Mutations in a nanobody designed against a polyketide cyclase

Target, a polyketide cyclase from Pseudomonadota: MSFMADDCVFEANAGPDVSGTVFRGRDEVRRGFMRAWQAFPDARWSDARHFISGDRGCSEWIFSGTGVDGKIIEVAGCDLFRFQGDKIAVKNSFRKHRS

Starting nanobody, numbered sequentially along its chain: QVQLQESGGGLVQAGGSLRLSCAASGNIDDLLLTGWYRQAPGKERELVASINLLGNTDYADSVKGRFTISRDNAKNTVYLQMNSLKPEDTAVYYCAAVGVFSFPPSLSRPSDVDYWGQGTQVTVSS

Structure prediction before any mutation:
Amino acid sequence: MSFMADDCVFEANAGPDVSGTVFRGRDEVRRGFMRAWQAFPDARWSDARHFISGDRGCSEWIFSGTGVDGKIIEVAGCDLFRFQGDKIAVKNSFRKHRS
Amino acid sequence: QVQLQESGGGLVQAGGSLRLSCAASGNIDDLLLTGWYRQAPGKERELVASINLLGNTDYADSVKGRFTISRDNAKNTVYLQMNSLKPEDTAVYYCAAVGVFSFPPSLSRPSDVDYWGQGTQVTVSS
Repeated sequence: MSFMADDCVFEANAGPDVSGTVFRGRDEVRRGFMRAWQAFPDARWSDARHFISGDRGCSEWIFSGTGVDGKIIEVAGCDLFRFQGDKIAVKNSFRKHRS
Repeated sequence: QVQLQESGGGLVQAGGSLRLSCAASGNIDDLLLTGWYRQAPGKERELVASINLLGNTDYADSVKGRFTISRDNAKNTVYLQMNSLKPEDTAVYYCAAVGVFSFPPSLSRPSDVDYWGQGTQVTVSS
């Protein structure tokens, strides 16, 4: 019924661990998604392109938004997925950093 | 599975108002974005308004200032309040939603939408 595994993992593009901030389980993962909109209320992912190979997948996109501090971001990024059957077990997110 | 049921469409005179409702049922905790598309005769579907998990809203330029999207979490229902209606607002209005772990969460194009309602007709007479 759900596209997300019960023990799903979201590895954010930033955070204290080697994999970034890690959210585990459906409730934490949903709150992890909310953090993008908390930082960038108008956050948008555009120009998405996808591919799947076996139990792995990738989405490429442009992330854009206006931070709560007024700074504008527009960067390419991607999500790497691991599937468990027909459900997503891991979403591992990356973004370019512009200096 | 998520099911979306629209209501509130109808015939209204120009300058009038309608409120559309989109009730969600099923695995609704999986939803990240909900919005409204419309399709006028002979035209492509266009995104009218969207609302994210935080309640942040976005509007097409053609409806900005006239339409308001809102959500009642207790009823799992998203509303589109349409004020100052014009004949060019005549269309079938579709509730649309995107779920958790979408590649990525976007309502920008009809192909990005995970769940559609059946549509409700709005007709604005001059």

All structures and effects on binding reported here were computed, not measured.

The first mutant combined N27R in CDR1 with P105L in CDR3. In the starting design, which served as the baseline, Asn27 had no steady target contact, and Pro105 rested on target Trp37 and Trp45. The mutations were predicted to spare affinity. Leu105 retained only Trp45, which binder Pro104 no longer touched, and Arg27 lay near the like charge of target Arg26. Neither apparent drawback had much net effect, and the baseline was kept.

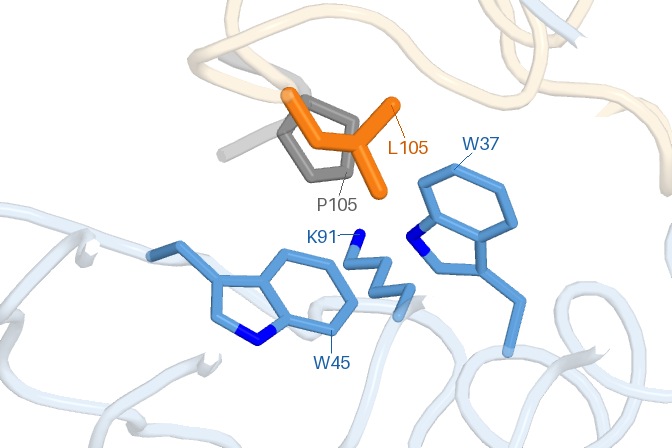
P105L near target Trp37, Trp45 and Lys91, with the old side chain in gray, the new one in orange and target residues in blue. In every panel, a dashed line is a polar contact in that particular model; some don't hold up in repeat predictions, and the text doesn't count them.

N52W replaced a CDR2 asparagine that lay against target Trp37 and hydrogen-bonded to the backbone of target Pro41. The sequence containing N52W was predicted to bind more loosely and was set aside. It could not be placed on the target with confidence, so its contacts were unknown. A bulky indole may have been unable to reproduce the close polar fit of asparagine.

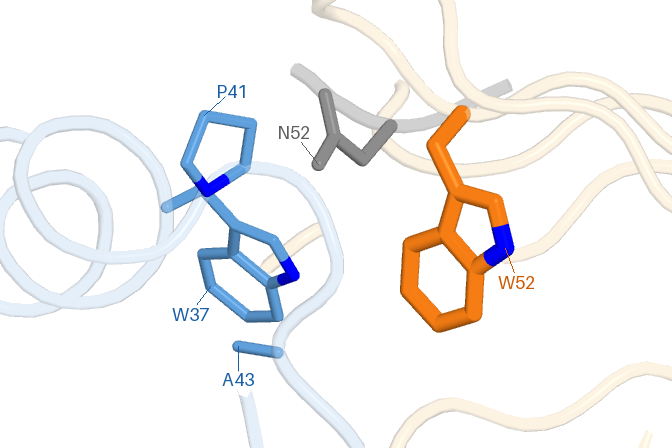
N52W with target Trp37, Pro41 and Ala43.

P104D altered a CDR3 proline seated on target Trp45, Ala48 and Trp61. Under P104D, the computed affinity hardly moved, and the baseline stood. Asp104 only grazed target Trp45 and Ala48, and binder Asn52 lost its hydrogen bond. The contacts did not explain why these losses were tolerated.

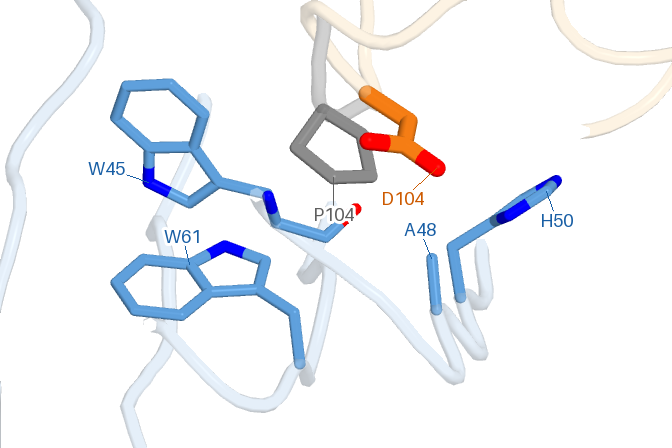
P104D with target Trp45, Ala48, His50 and Trp61.

N52R was paired with S102I, changing the asparagine beside target Trp37 and Pro41 and a CDR3 serine with no stable contact. In their presence, predicted binding appeared diminished, and both were dropped. No reliable binding geometry emerged. The resemblance to N52W suggested that losing Asn52 was responsible, although a contribution from Ile102 could not be excluded.

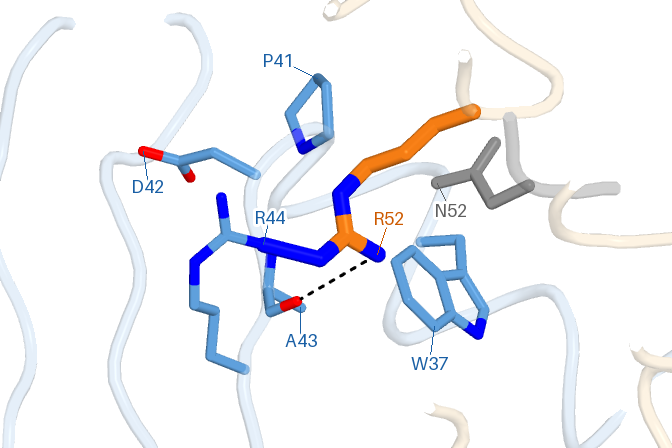
N52R with target Trp37, Pro41, Asp42 and Arg44.

S102D placed a negative charge at that same unengaged CDR3 serine. Introduced alone, it was a neutral change for modelled binding and was not retained. Asp102 found no lasting partner either, which probably explained the indifference. Binder Phe101 gained target Phe3, while binder Leu32 left target Phe33 and binder Phe103 left target Phe81 and Ile88.

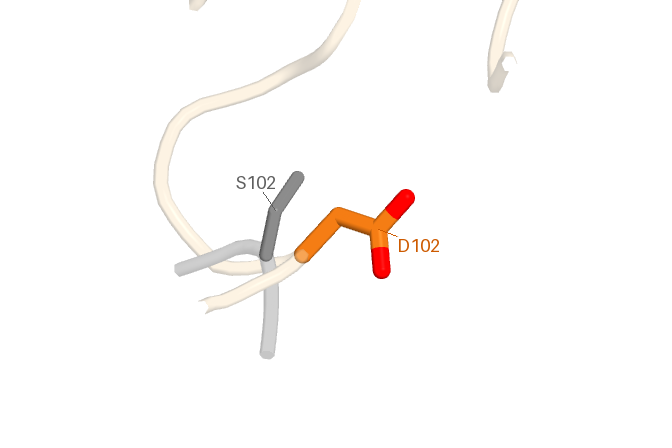
S102D, with no target residue close enough to be drawn.

L54I exchanged a CDR2 leucine, lying on Trp37 and Gln38 in a target helix, for its isomer. The mutation greatly boosted predicted affinity, and this mutant became the baseline. Ile54 preserved both contacts and added Pro41 in the adjoining target loop. Isoleucine branches closer to the backbone than leucine, and that shape probably fitted the junction of helix and loop more snugly at no cost in size or hydrophobicity.

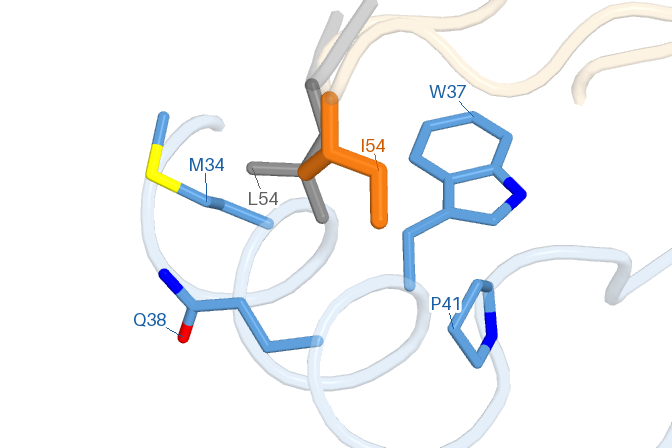
L54I with target Met34, Trp37, Gln38 and Pro41.

I54Y then put an aromatic ring in place of the isoleucine touching target Trp37, Gln38 and Pro41. The resulting sequence was predicted to bind far more loosely, so Ile54 stayed. Tyr54 lay on target Met34 and Trp37, away from Gln38 and Pro41. Binder Asp29, Leu32 and Leu33 lost contacts with target Arg30, Phe33 and Trp37, respectively, despite gains elsewhere that included a salt bridge from binder Asp30 to target Arg30. The ring was probably too large for the site and disturbed the seating of CDR1.

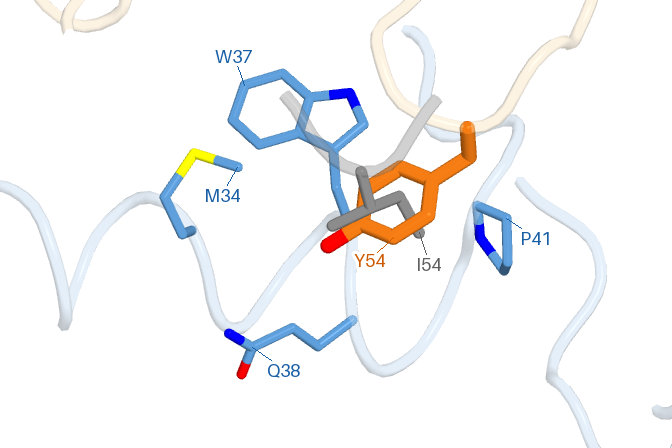
I54Y with target Met34, Trp37, Gln38 and Pro41.

N56K lengthened and charged a CDR2 side chain that leaned on target Pro41. Under N56K, the expected affinity moved downward, and the mutation was discarded. Lys56 still touched Pro41 but formed no salt bridge with nearby target Asp42, while binder Phe103 gained target Lys91. The contacts offered no clear cause, though an unpaired charge may have suited this spot less than a neutral amide.

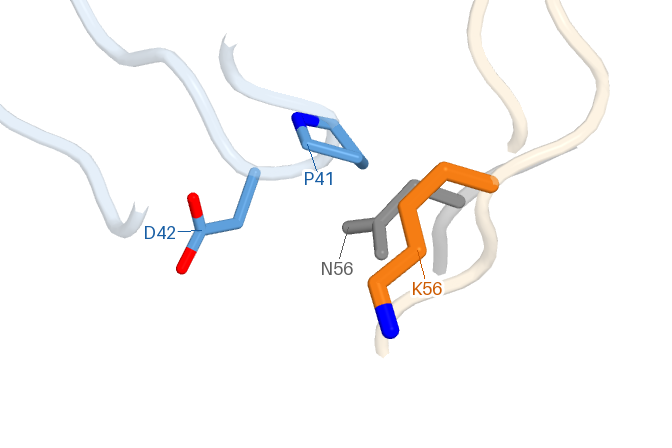
N56K with target Pro41 and Asp42.

D30E added a methylene group to the CDR1 aspartate that formed a salt bridge with target Arg26. With D30E present, modelled binding appeared diminished, and Asp30 was kept. Glu30 turned to target Ser2 and Phe3, hydrogen-bonding to the serine, and the bridge between binder Asp58 and target Arg44 also disappeared. The shorter acid apparently held its charge at a better distance from target Arg26.

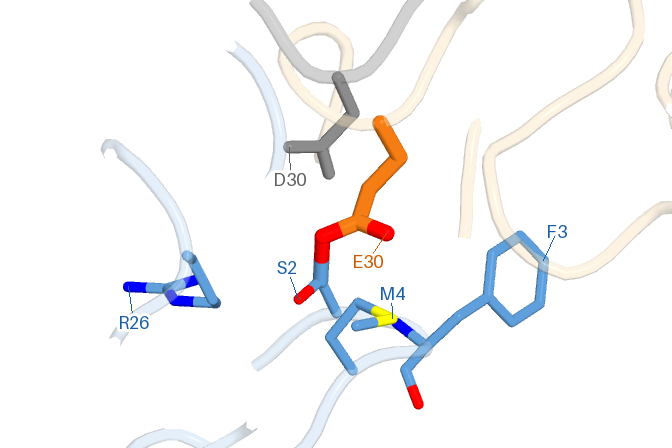
D30E with target Ser2, Phe3, Met4 and Arg26.

F103Y added a hydroxyl group to a CDR3 ring that, in this baseline, lay against target Phe81, Phe83 and Ile88. It was a neutral change for predicted binding and was not carried forward. Tyr103 contacted target His50 and Phe81, suggesting that an aromatic ring could settle on this sheet in more than one comparable way.

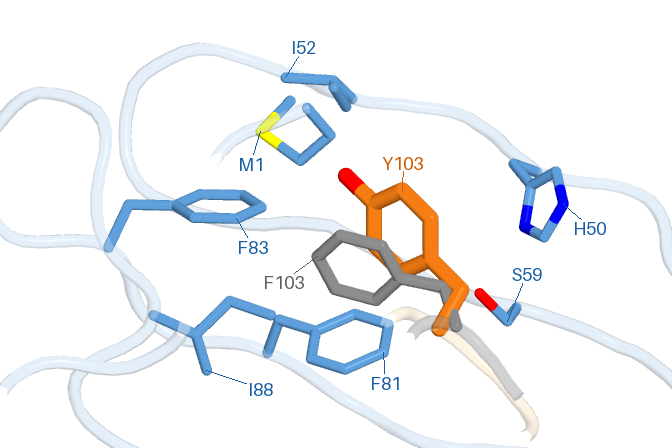
F103Y with target His50, Phe81, Phe83 and Ile88.

N27Q and N56R were introduced together, where binder Asn27 had brushed target Arg26 and binder Asn56 had rested on target Pro41. The mutations compromised computed affinity, leaving the baseline in place. Gln27 made no persistent contact, and Arg56 stayed on Pro41. Binder Phe103 gained target Met4 and Lys91, but the Asp58 salt bridge was lost, as was the contact of binder Pro105 with target Phe33. The result echoed N56K and pointed tentatively to the long cation at position 56.

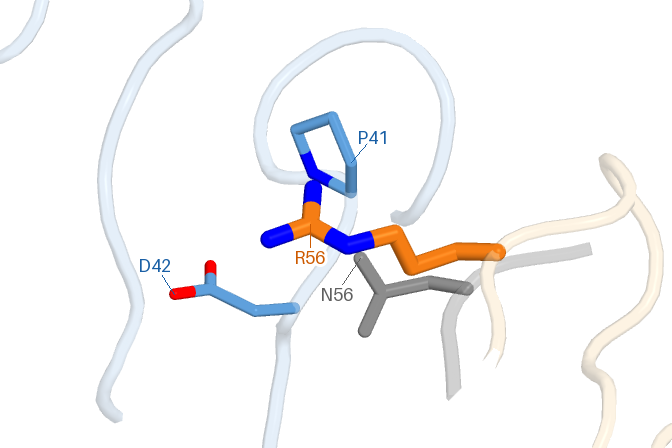
N56R with target Pro41 and Asp42.

N52G removed the side chain that packed against target Trp37 and bonded to the Pro41 backbone. The sequence containing N52G was predicted to bind much more loosely and was rejected. Once more, the complex could not be modelled with confidence. Because glycine adds no bulk, crowding alone could not account for the results at position 52. The asparagine itself probably anchored CDR2.

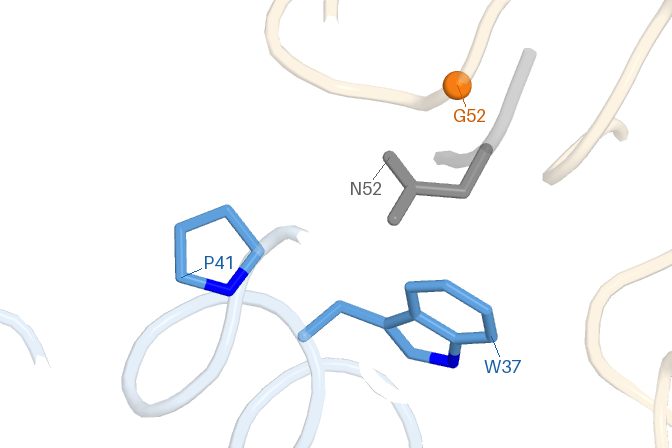
N52G with target Trp37 and Pro41.

The next mutant carried D58L in CDR2 and V100L in CDR3. Asp58 had formed a salt bridge with target Arg44, whereas Val100 had only skimmed target Met4, Val29, Arg30 and Phe33. Under these mutations, predicted affinity moved upward, and both entered the baseline. Leu100 settled against target Arg26, Val29, Arg30 and Phe33, while Leu58 scarcely reached Arg44 and binder Pro105 left target Trp37. The longer side chain at position 100 plausibly filled space along the helix and outweighed the lost bridge, but neither mutation was tested alone.

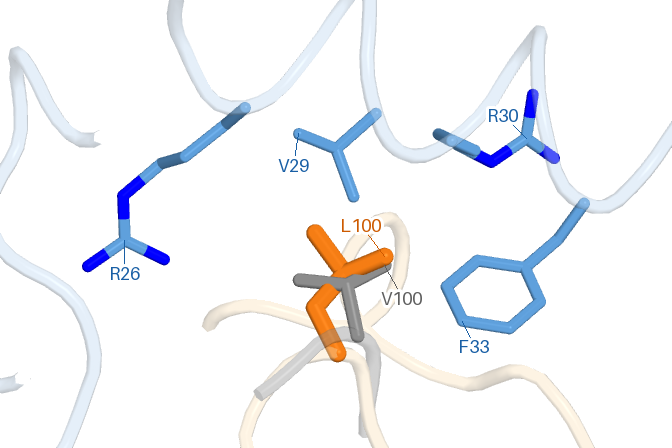
V100L with target Arg26, Val29, Arg30 and Phe33.

N56D was combined with S108K in CDR3. In the baseline, Asn56 touched target Pro41 and Asp42, and Ser108 hydrogen-bonded to target Arg44. In the presence of the pair, computed binding appeared sharply diminished, and neither was kept. Asp56 held only Pro41, and Lys108 made glancing contact with target Ser46 and Asp47, although binder Pro105 regained target Trp37. Each mutation put a like charge where its predecessor had met a charged target residue, Asp42 or Arg44, so repulsion at either site could have contributed.

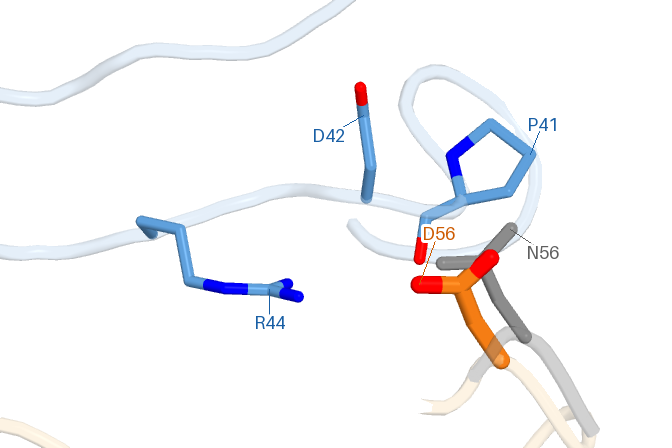
N56D with target Pro41, Asp42 and Arg44.

P104Y and S106T changed two CDR3 residues, the proline on target Trp45, Ala48 and Trp61 and a serine at the edge of target Trp45. Together they were neutral for predicted binding, and the baseline was unchanged. Tyr104 spread across target Ala48, Arg49, Ser59 and Trp61 and hydrogen-bonded to His50, while Thr106 remained marginal. Binder Phe103 exchanged target Ile88 for His50 and Ile52. As with P104D, very different contacts made little difference, suggesting a permissive position.

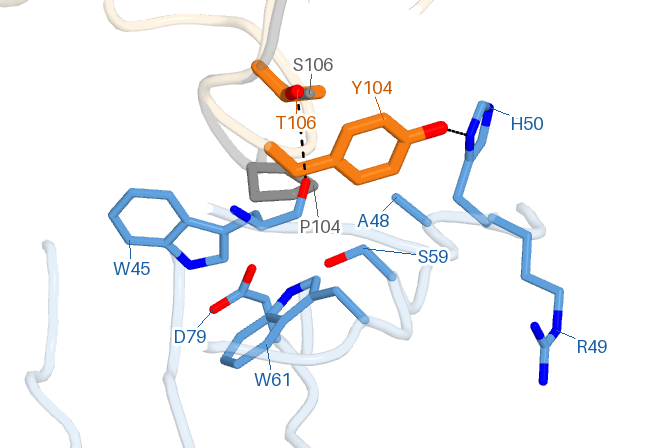
P104Y and S106T with target Trp45, Ala48, Arg49, His50, Ser59 and Trp61.

S102V and S108D replaced two CDR3 serines, the first without a steady partner and the second hydrogen-bonded to target Arg44. The mutations boosted predicted affinity and were adopted into the baseline. Val102 nestled against target Phe81 and Ile88 and made a backbone hydrogen bond to Lys91, while Asp108 formed a salt bridge with Arg44. Neighboring contacts shifted, with binder Phe103 moving from target Phe81 to His50 and binder Pro105 returning to target Trp37. Both the nonpolar packing and the charge pairing could have helped, and their shares were not resolved.

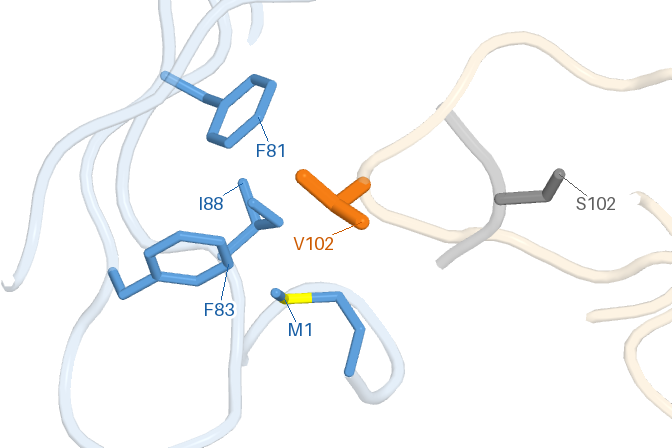
S102V with target Met1, Phe81, Phe83 and Ile88, the old binder laid onto the new pose.

L53I in CDR2 was paired with V98S in CDR3. Leu53 had lain on target Arg30, Met34 and Trp37, and Val98 had made no regular contact. The sequence containing both was predicted to bind with about the same tightness and did not replace the baseline. Ile53 kept Met34 and Trp37 but not Arg30, and Ser98 remained unengaged. Binder Leu100 lost target Arg26, and binder Val102 lost its hydrogen bond while gaining target Ser2. Unlike at position 54, isoleucine reached no new surface, perhaps explaining the lack of benefit.

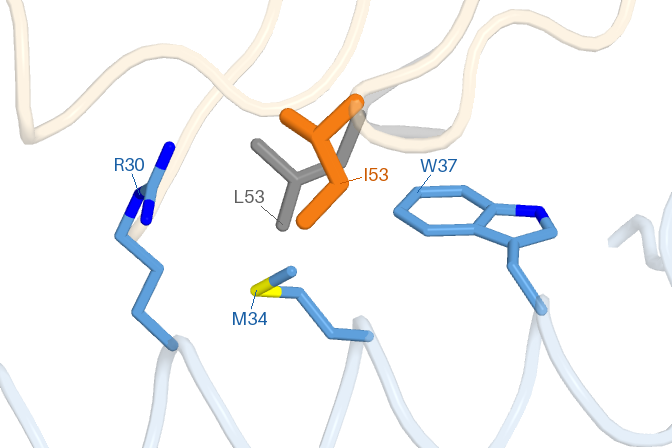
L53I with target Arg30, Met34 and Trp37.

The best design carried L54I, D58L, V100L, S102V and S108D. Its interface was modelled with confidence, and its predicted binding was far better than that of the starting nanobody.

Final sequence: QVQLQESGGGLVQAGGSLRLSCAASGNIDDLLLTGWYRQAPGKERELVASINLIGNTLYADSVKGRFTISRDNAKNTVYLQMNSLKPEDTAVYYCAAVGLFVFPPSLDRPSDVDYWGQGTQVTVSS

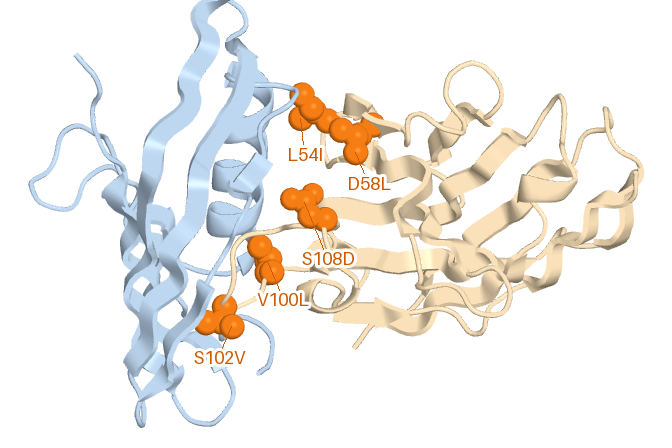
The final complex, with the target in pale blue, the binder in pale orange and side chains that differ from the start as orange spheres.

Overall, the predictions favored close nonpolar packing along the target's helical surface around Phe33 and Trp37, supplied by binder Leu32, Leu33, Leu53, Ile54, Leu100 and Pro105. The clearest single gain came from a compact, beta-branched side chain at binder position 54, reaching target Pro41. Beside it, the models preferred small neutral amides, with binder Asn52 bonding to the Pro41 backbone and binder Asn56 resting on the same target loop.

The favored design also met target Arg26 and Arg44 with short acids at binder positions 30 and 108, and covered target Phe81 and Ile88 with valine at position 102. Support for Leu100, Val102 and Asp108 came only from paired mutations. Binder Phe101 lay on the target's N-terminus, while positions 103 to 105 tolerated the substitutions tried without gaining from them. The predictions argued against replacing binder Asn52, placing a large ring at position 54, lengthening Asp30 or putting a positive charge at position 56, and less certainly against like charges facing target Asp42 or Arg44.